# Editing a nanobody against adenine phosphoribosyltransferase

The target was adenine phosphoribosyltransferase, a purine salvage enzyme, from Thermoplasmata.

Target sequence: MPSDYPLLTASFLSSPVVDRNGYPYFVNPVSDGIPRMDAALLDEVADGIVSLCDLDCDVVLAPEAMGIPLAVCITLRTGVPYAVIRKRSYGLPGEIALDQRTGYSKSPMYINGVSPGTRVAIVDDVVSTGGTLRAVVGALREAGAVVTEVVAVYSKRKDVSDLSAELGIPVRYLLAVSSSGGRPALL

Starting nanobody: QVQLVESGGGLVQAGGSLRLSCAASGRGVRRALRGWFRQAPGKEREFVAVVNLNTGITDYAHSVKGRFTISRDNAKNTVYLQMNSLKPEDTAVYYCAVLVRRGSRWEARYWGQGTQVTVSS

Computed backbone of the complex, before any changes:
């Protein structure tokens, strides 16, 4: 059977894998913007996300940097606005600061444009163990938001049902992938 | 799942007017692109009009521009299609839909059950 996402699959399988502190890390247009993002690939990914997801939400929330292109395409297709999880505080009223909440994080994250009752769908390039996702969902819920679903382009695990059950929301992905063997492989 | 309920269809003479309503409820009501498609007997469904519920920006099929107006009432989760200067070729079942933009085309994600509009000459 042909892949549901032939361009995404070809893009992933052609990705170089580099060493990052002893861990094999794939470098890819979706996850890194490298070497460049083609329109056809971006269209395939965006069409897949829109088809797979409900997007019954007030806002699509995407982490910078590589969540942003996905969020733009979703907004253009659906009319649902997007907002960005930033690495920098703006000091605006109602800003959610995850670094302040964890007390231990060295990767600060800041969310604006979310109020109590706001329904949020989260879009990102990759889901792995879900640590960052747990922190974001927790912070949004503490602020009174409703997280409706999570979608990633890549998952580093074929089965994310444990994470979905833990969070109480759908966790979706387009392609399950690995680079643990030092080269890209589909799961 | 979003439930879309159309009303306001009927029989009208050429040159006349009708206003269709589409009330939305349930899961999916926050999808911003709402609009209308129509299907004449023996033909495929075709795009008629869309409105962005957040911005009010609209788009229309060429065949209805200047005659049809789409509008919204967000408090009632309802969109309207005002159809003026009706022609016999406007005869169709009109479907409310949640829309998706795919390139240069409008596609529907969810559909209502439809309301019949018949324009007699």
């Amino acid at each position: 059977m042909p892949s549901d996402y032939p361009l995404l699959t070809a893009s992933f399988l052609s990705s170089p894998v580099v060493d990052r502190n002893g861990y094999p890390y794939f470098v890819n247009p979706v996850s890194d913007g490298i070497p460049r993002m083609d329109a056809a690939l971006l269209d395939e990914v965006a069409d897949g996300i829109v088809s797979l997801c409900d997007l019954d939400c007030d806002v699509v929330l995407a982490p910078e940097a590589m969540g942003i292109p996905l969020a733009v395409c979703i907004t253009l297709r659906t009319g649902v606005p997007y907002a960005v999880i930033r690495k920098r505080s703006y000091g605006l009223p109602g800003e959610i600061a995850l670094d302040q909440r964890t007390g231990y994080s060295k990767s600060p994250m800041y969310i604006n444009g979310v109020s109590p009752g706001t329904r949020v769908a989260i879009v990102d390039d990759v889901v792995s163990t879900g640590g960052t996702l747990r922190a974001v969902v927790g912070a949004l819920r503490e602020a009174g938001a409703v997280v409706t679903e999570v979608v990633a382009v890549y998952s580093k695990r074929k089965d994310v049902s444990d994470l979905s059950a833990e969070l109480g929301i759908p966790v979706r992905y387009l392609l399950a992938v690995s680079s643990s063997g030092g080269r890209p492989a589909l799961l | 799942q979003v439930q879309l309920v159309e009303s306001g269809g009927g029989l009208v003479q050429a040159g006349g007017s009708l206003r269709l309503s589409c009330a939305a409820s349930g899961r999916g009501v926050r999808r911003a692109l709402r609009g209308w498609f129509r299907q004449a007997p023996g033909k495929e469904r075709e795009f008629v009009a869309v409105v962005n519920l957040n911005t009010g920006i609209t788009d229309y099929a060429h065949s209805v521009k200047g005659r049809f107006t789409i509008s919204r009432d967000n408090a009632k989760n309802t969109v309207y299609l005002q159809m003026n200067s009706l022609k016999p070729e406007d005869t169709a079942v009109y479907y409310c839909a949640v829309l998706v933009r795919r390139g240069s085309r409008w596609e529907a994600r969810y559909w209502g059950q439809g309301t019949q509009v018949t324009v007699s000459s």

The target site comprised helix residues D47, V50, S51 and L76 to T78, an acidic loop from C53 to D58, a loop from G79 to P81, and strand residue R119. Numbering runs sequentially along each chain, without an antibody scheme.

All structures and outcomes here were computed, not measured. Each round edited the best design so far, and residues belong to the binder unless assigned to the target.

## Round 1: R to D at position 31, A to S at position 32

In CDR1, R31 hydrogen-bonded to the target's D54 backbone and lay against target L55 and T78, while A32 touched target G79. Modeled together, the edits appeared to impair binding severely. No reliable pose emerged, perhaps because the acidic loop repelled aspartate.

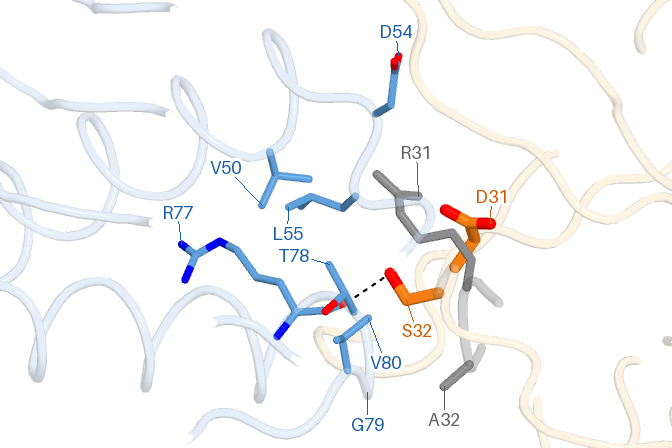
R to D at position 31 and A to S at position 32 near target D54 and G79, with old side chains gray, new ones orange and target residues blue. The close-ups each come from a single predicted structure, whose polar contacts are dashed; a bond that most other predictions lack is treated as absent in the text.

## Round 2: L to Q at position 33, R to Y at position 101

L33 rested on target T78 and G79, and R101 shared a backbone hydrogen bond with target R77. Next to the starting design, this variant was predicted to bind far worse. Its placement was uncertain, and either edit could have disturbed the packing.

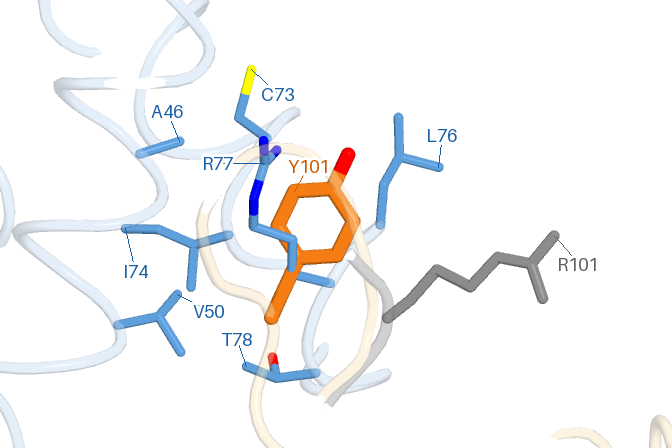
R to Y at position 101, overlaid on the earlier pose near target R77.

## Round 3: R to N at position 27, R to T at position 102

R27 formed a salt bridge with target D54, as did R102 with target D47. The predicted verdict was a greatly impaired binder. N27 only grazed target D56 and T102 had no lasting contact, so the lost charge pairs probably mattered.

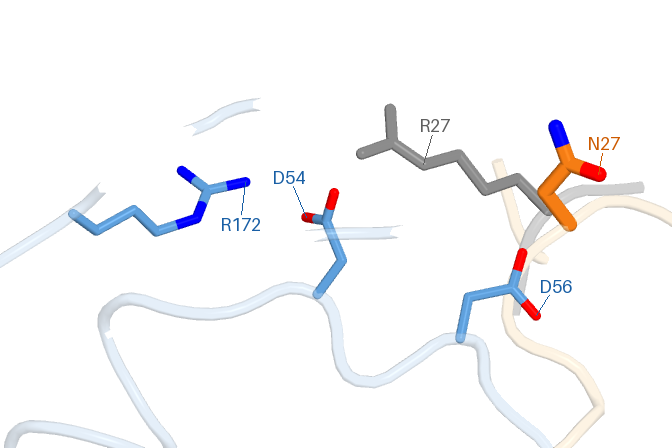
R to N at position 27 near target D54 and D56.

## Round 4: R to N at position 27, G to K at position 28

Beside R27's bridge to target D54, the G28 backbone hydrogen-bonded to target D56. The computation gave weaker binding. Both interactions disappeared, a likely cause, with N27 disengaged and K28 just brushing target D56. R101 also stopped packing against target R77.

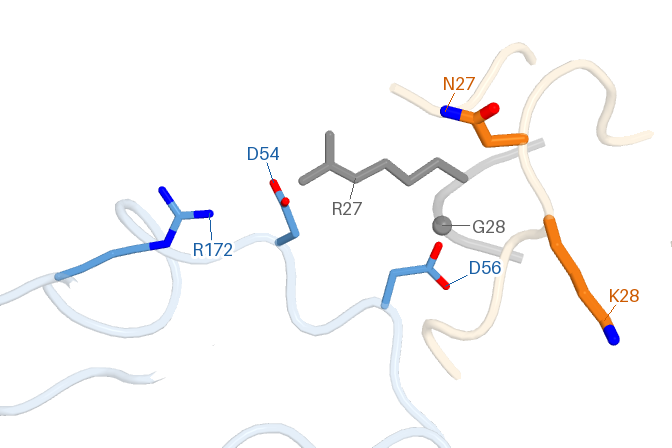
R to N at position 27 and G to K at position 28 near target D54 and D56.

## Round 5: R to Y at position 27, G to K at position 28

R27 and G28 held target D54 and D56, respectively. The binder bearing these edits fell far below the starting design in the prediction and had no dependable pose. Alongside K28, tyrosine seemed less tolerable than asparagine, possibly through bulk.

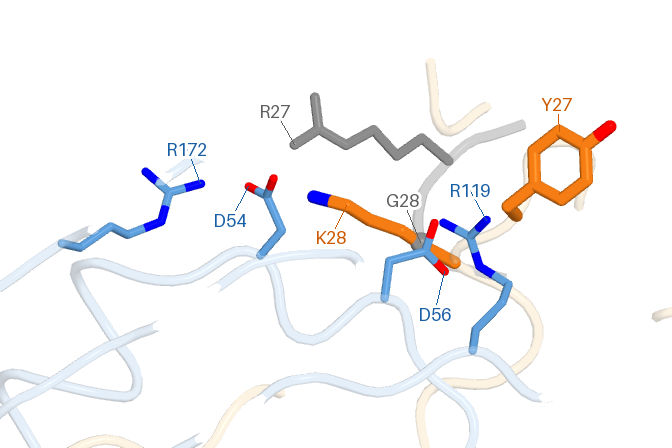
R to Y at position 27 and G to K at position 28, overlaid on the earlier pose near target D54 and D56.

## Round 6: R to I at position 30, N to S at position 52

R30 contacted target D56, C57 and R119 and formed a salt bridge with target D58; N52, in CDR2, grazed target G79. With these edits, the complex was expected to be much less stable. Its geometry was unresolved, but isoleucine may have suited the charged surroundings poorly.

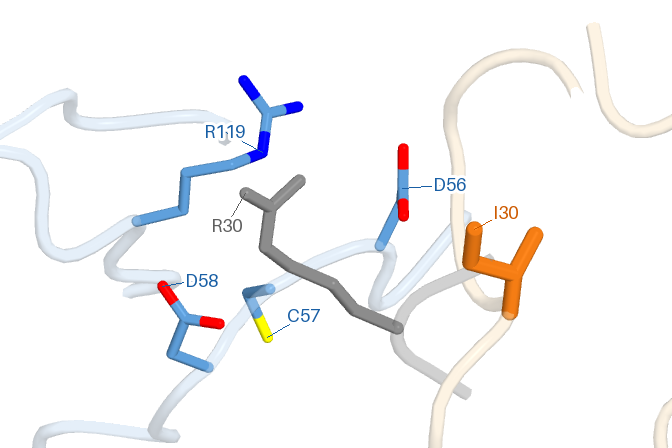
R to I at position 30, overlaid on the earlier pose near target D58 and R119.

## Round 7: V to A at position 29, I to S at position 57

V29 scarcely reached target D56, and I57 had no regular target contact. As modeled, the edits appeared to weaken binding sharply. No credible pose remained, which the contacts did not explain.

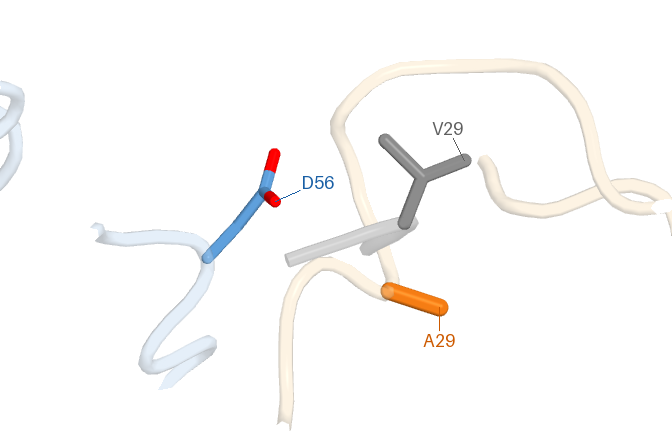
V to A at position 29, overlaid on the earlier pose near target D56.

## Round 8: L to Y at position 99, R to I at position 102

In CDR3, L99 brushed target R77 and R102 paired with target D47. Against the starting design, still the best so far, predicted binding was far worse. The pose was uncertain; as in round 3, losing R102's salt bridge may have contributed.

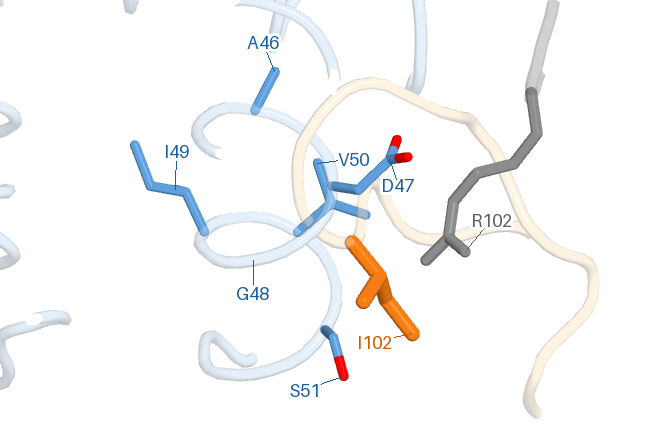
R to I at position 102, overlaid on the earlier pose near target D47.

## Round 9: A to R at position 32, R to K at position 34

A32 touched target G79, while R34 had no consistent target contact. The computed verdict was an improved binder, and both edits were carried forward.

R32 lay against target L55, T78 and V80, while K34 stayed uninvolved. R31 traded its contacts with target D54 and L55 for a salt bridge with target D58, R30 left target C57, and R109 gained a hydrogen bond to the target's V50 backbone. Broader packing plausibly helped, though neither edit was tested alone.

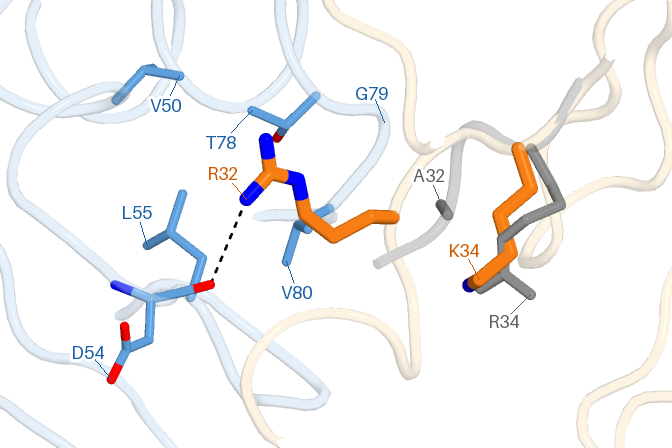
A to R at position 32 and R to K at position 34, with target L55, T78 and V80.

## Round 10: L to N at position 33, N to Q at position 52

L33 covered target T78 and G79, sharing a backbone hydrogen bond with the former; N52 grazed the latter. Computed binding was much weaker than for the round 9 design. No trustworthy pose formed, perhaps because polar asparagine could not replace leucine's packing.

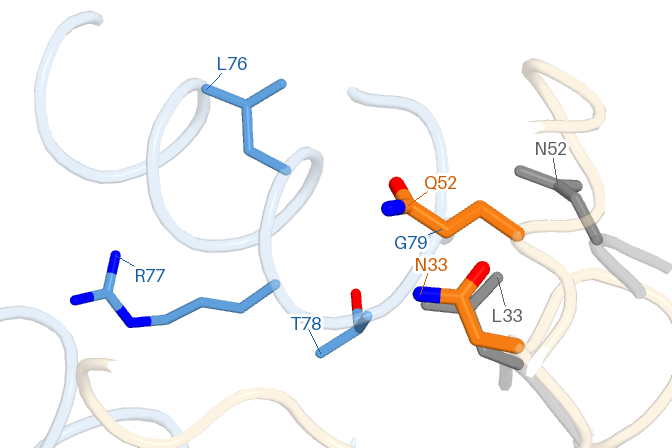
L to N at position 33 and N to Q at position 52 near target T78 and G79.

## Round 11: R to E at position 31, R to Y at position 109

R31 paired with target D58, and R109 hydrogen-bonded to the target backbone at V50, S51 and C53. The edited binder was predicted to underperform the best design so far by a wide margin. It could not be placed reliably; charge reversal and lost hydrogen bonds were both plausible causes.

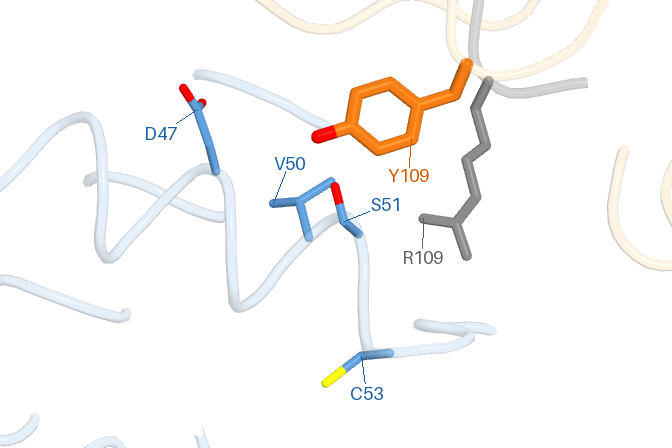
R to Y at position 109 near target V50, S51 and C53.

## Round 12: G to Y at position 28, R to Y at position 32

G28 bonded to target D56, and R32 leaned on target L55, T78 and V80. Given both tyrosines, the complex was expected to be far less stable. The pose was unresolved, possibly because the rings crowded the interface.

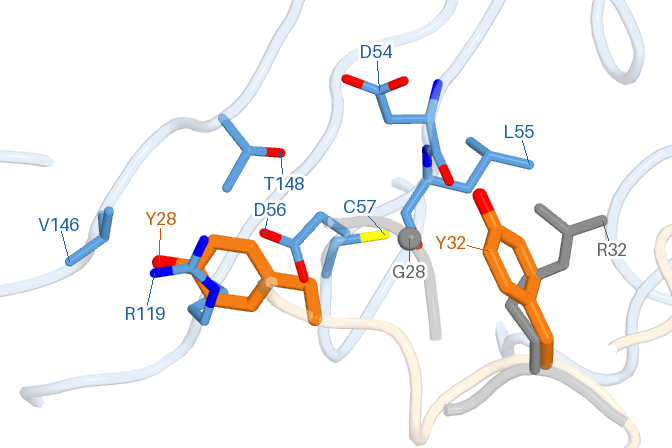
G to Y at position 28 and R to Y at position 32, overlaid on the earlier pose near target L55 and D56.

## Round 13: G to Q at position 28, L to N at position 33

G28 held target D56, while L33 sat on target T78 and G79. In the model, these edits appeared to impair binding greatly, leaving no convincing pose. Glycine's backbone freedom, leucine's packing or both may have been needed.

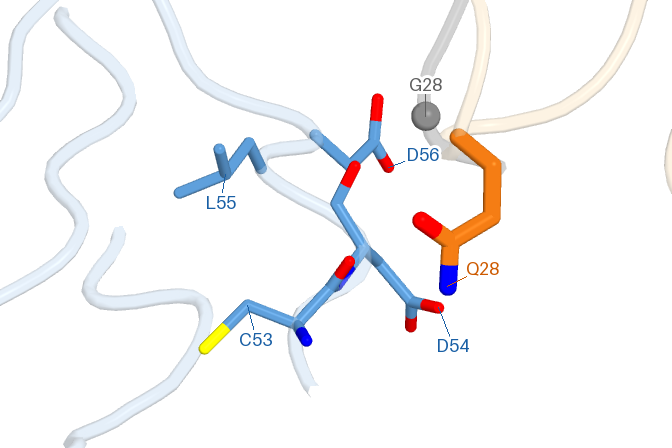
G to Q at position 28, overlaid on the earlier pose near target D56.

## Round 14: R to K at position 30, Y to T at position 110

R30 formed a salt bridge with target D58, near the like-charged target R119; Y110 had no persistent target contact. Next to the best design so far, the variant was predicted to bind worse.

The binder shifted, with K30 against target D56 and T110 uninvolved. R31 left target D58 for L55, and R32 left target T78 for P81 and the D58 backbone. Losing both salt bridges to target D58 probably outweighed the gains.

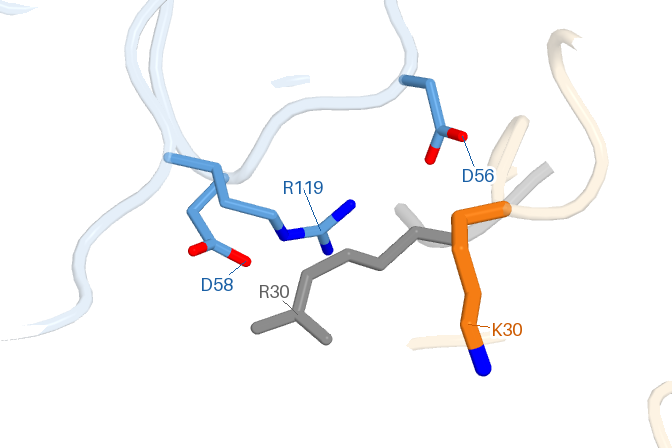
R to K at position 30 near target D56, D58 and R119.

## Round 15: R to L at position 31, L to N at position 33

R31 paired with target D58, and L33 covered target T78 and G79. The predicted verdict was a severely impaired binder. No reliable pose emerged, perhaps because a salt bridge and nonpolar packing were removed together.

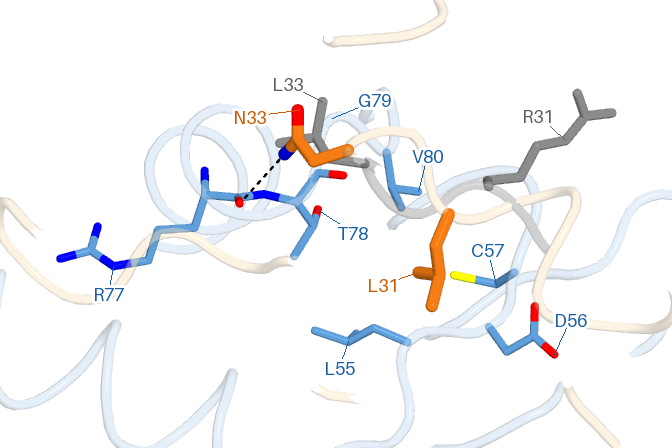
R to L at position 31 and L to N at position 33 near target L55, T78 and G79.

## Round 16: V to R at position 29, R to P at position 32

V29 had no stable target contact, while R32 lay against target L55, T78 and V80. The computation gave tighter binding, and both edits were carried forward.

P32 rested on target G79 and V80, and R29 grazed target D56. R30 and R31 regained hydrogen bonds to target D56 and D54, respectively, although R31 lost its salt bridge and L33 its backbone bond. Proline may have stiffened CDR1 usefully, or the charge at position 29 may have complemented the acidic loop.

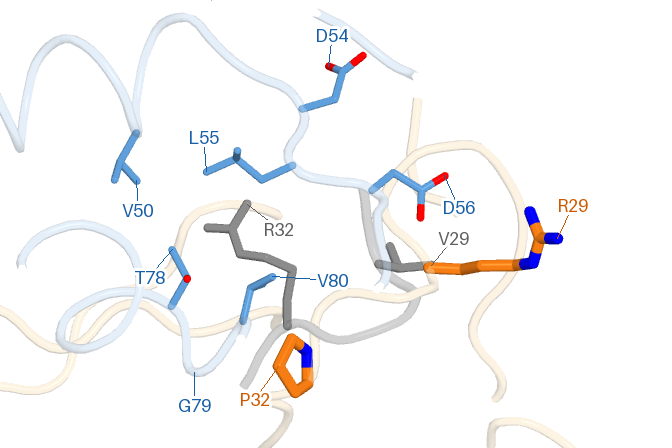
V to R at position 29 and R to P at position 32 near target D56, G79 and V80.

## Round 17: R to T at position 30, P to V at position 32

R30 contacted target D56 and R119, and P32 touched target G79 and V80. With these edits, the complex was expected to be much less stable than that of round 16. Its pose was uncertain; losing arginine's reach or proline's rigidity could have been responsible.

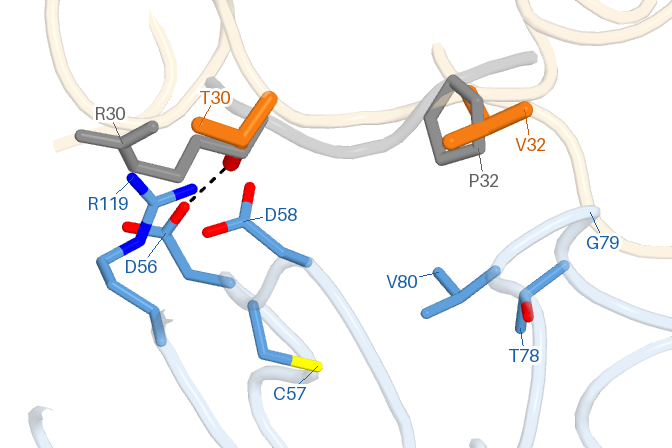
R to T at position 30 and P to V at position 32 near target D56, G79 and V80.

## What this target wants from a binder

The best design overall came from round 16 and carried R29, P32 and K34. It had a confidently modeled interface and was predicted to bind far better than the start.

Final sequence: QVQLVESGGGLVQAGGSLRLSCAASGRGRRRPLKGWFRQAPGKEREFVAVVNLNTGITDYAHSVKGRFTISRDNAKNTVYLQMNSLKPEDTAVYYCAVLVRRGSRWEARYWGQGTQVTVSS

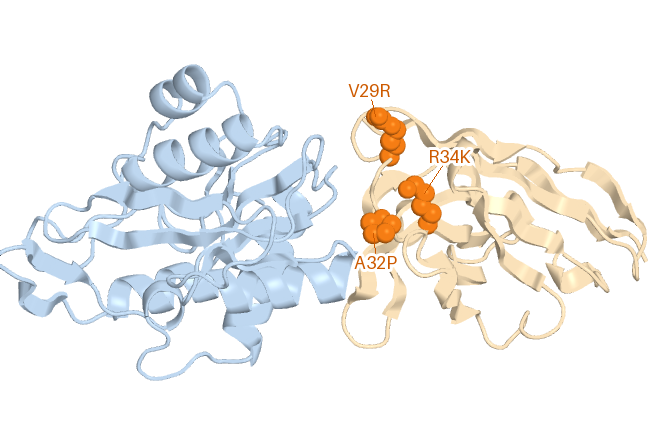
The final complex, with the target pale blue, the binder pale orange and side chains differing from the start as orange spheres.

The predictions favored arginines at positions 27, 30 and 31 along the target's acidic loop, with glycine at 28 bonding to target D56. They favored nonpolar packing from P32 and L33 across target T78 to V80, although arginine also served at 32. In CDR3, they favored V100 and R101 against target R77, R102 paired with target D47, and R109 bonding to the target backbone.

They disfavored variants with acids at position 31, polar amides at 33, larger residues at 28, or replacements for R27, R30 or R102, even lysine at 30. Because edits always came in pairs, these single-position preferences remain inferences.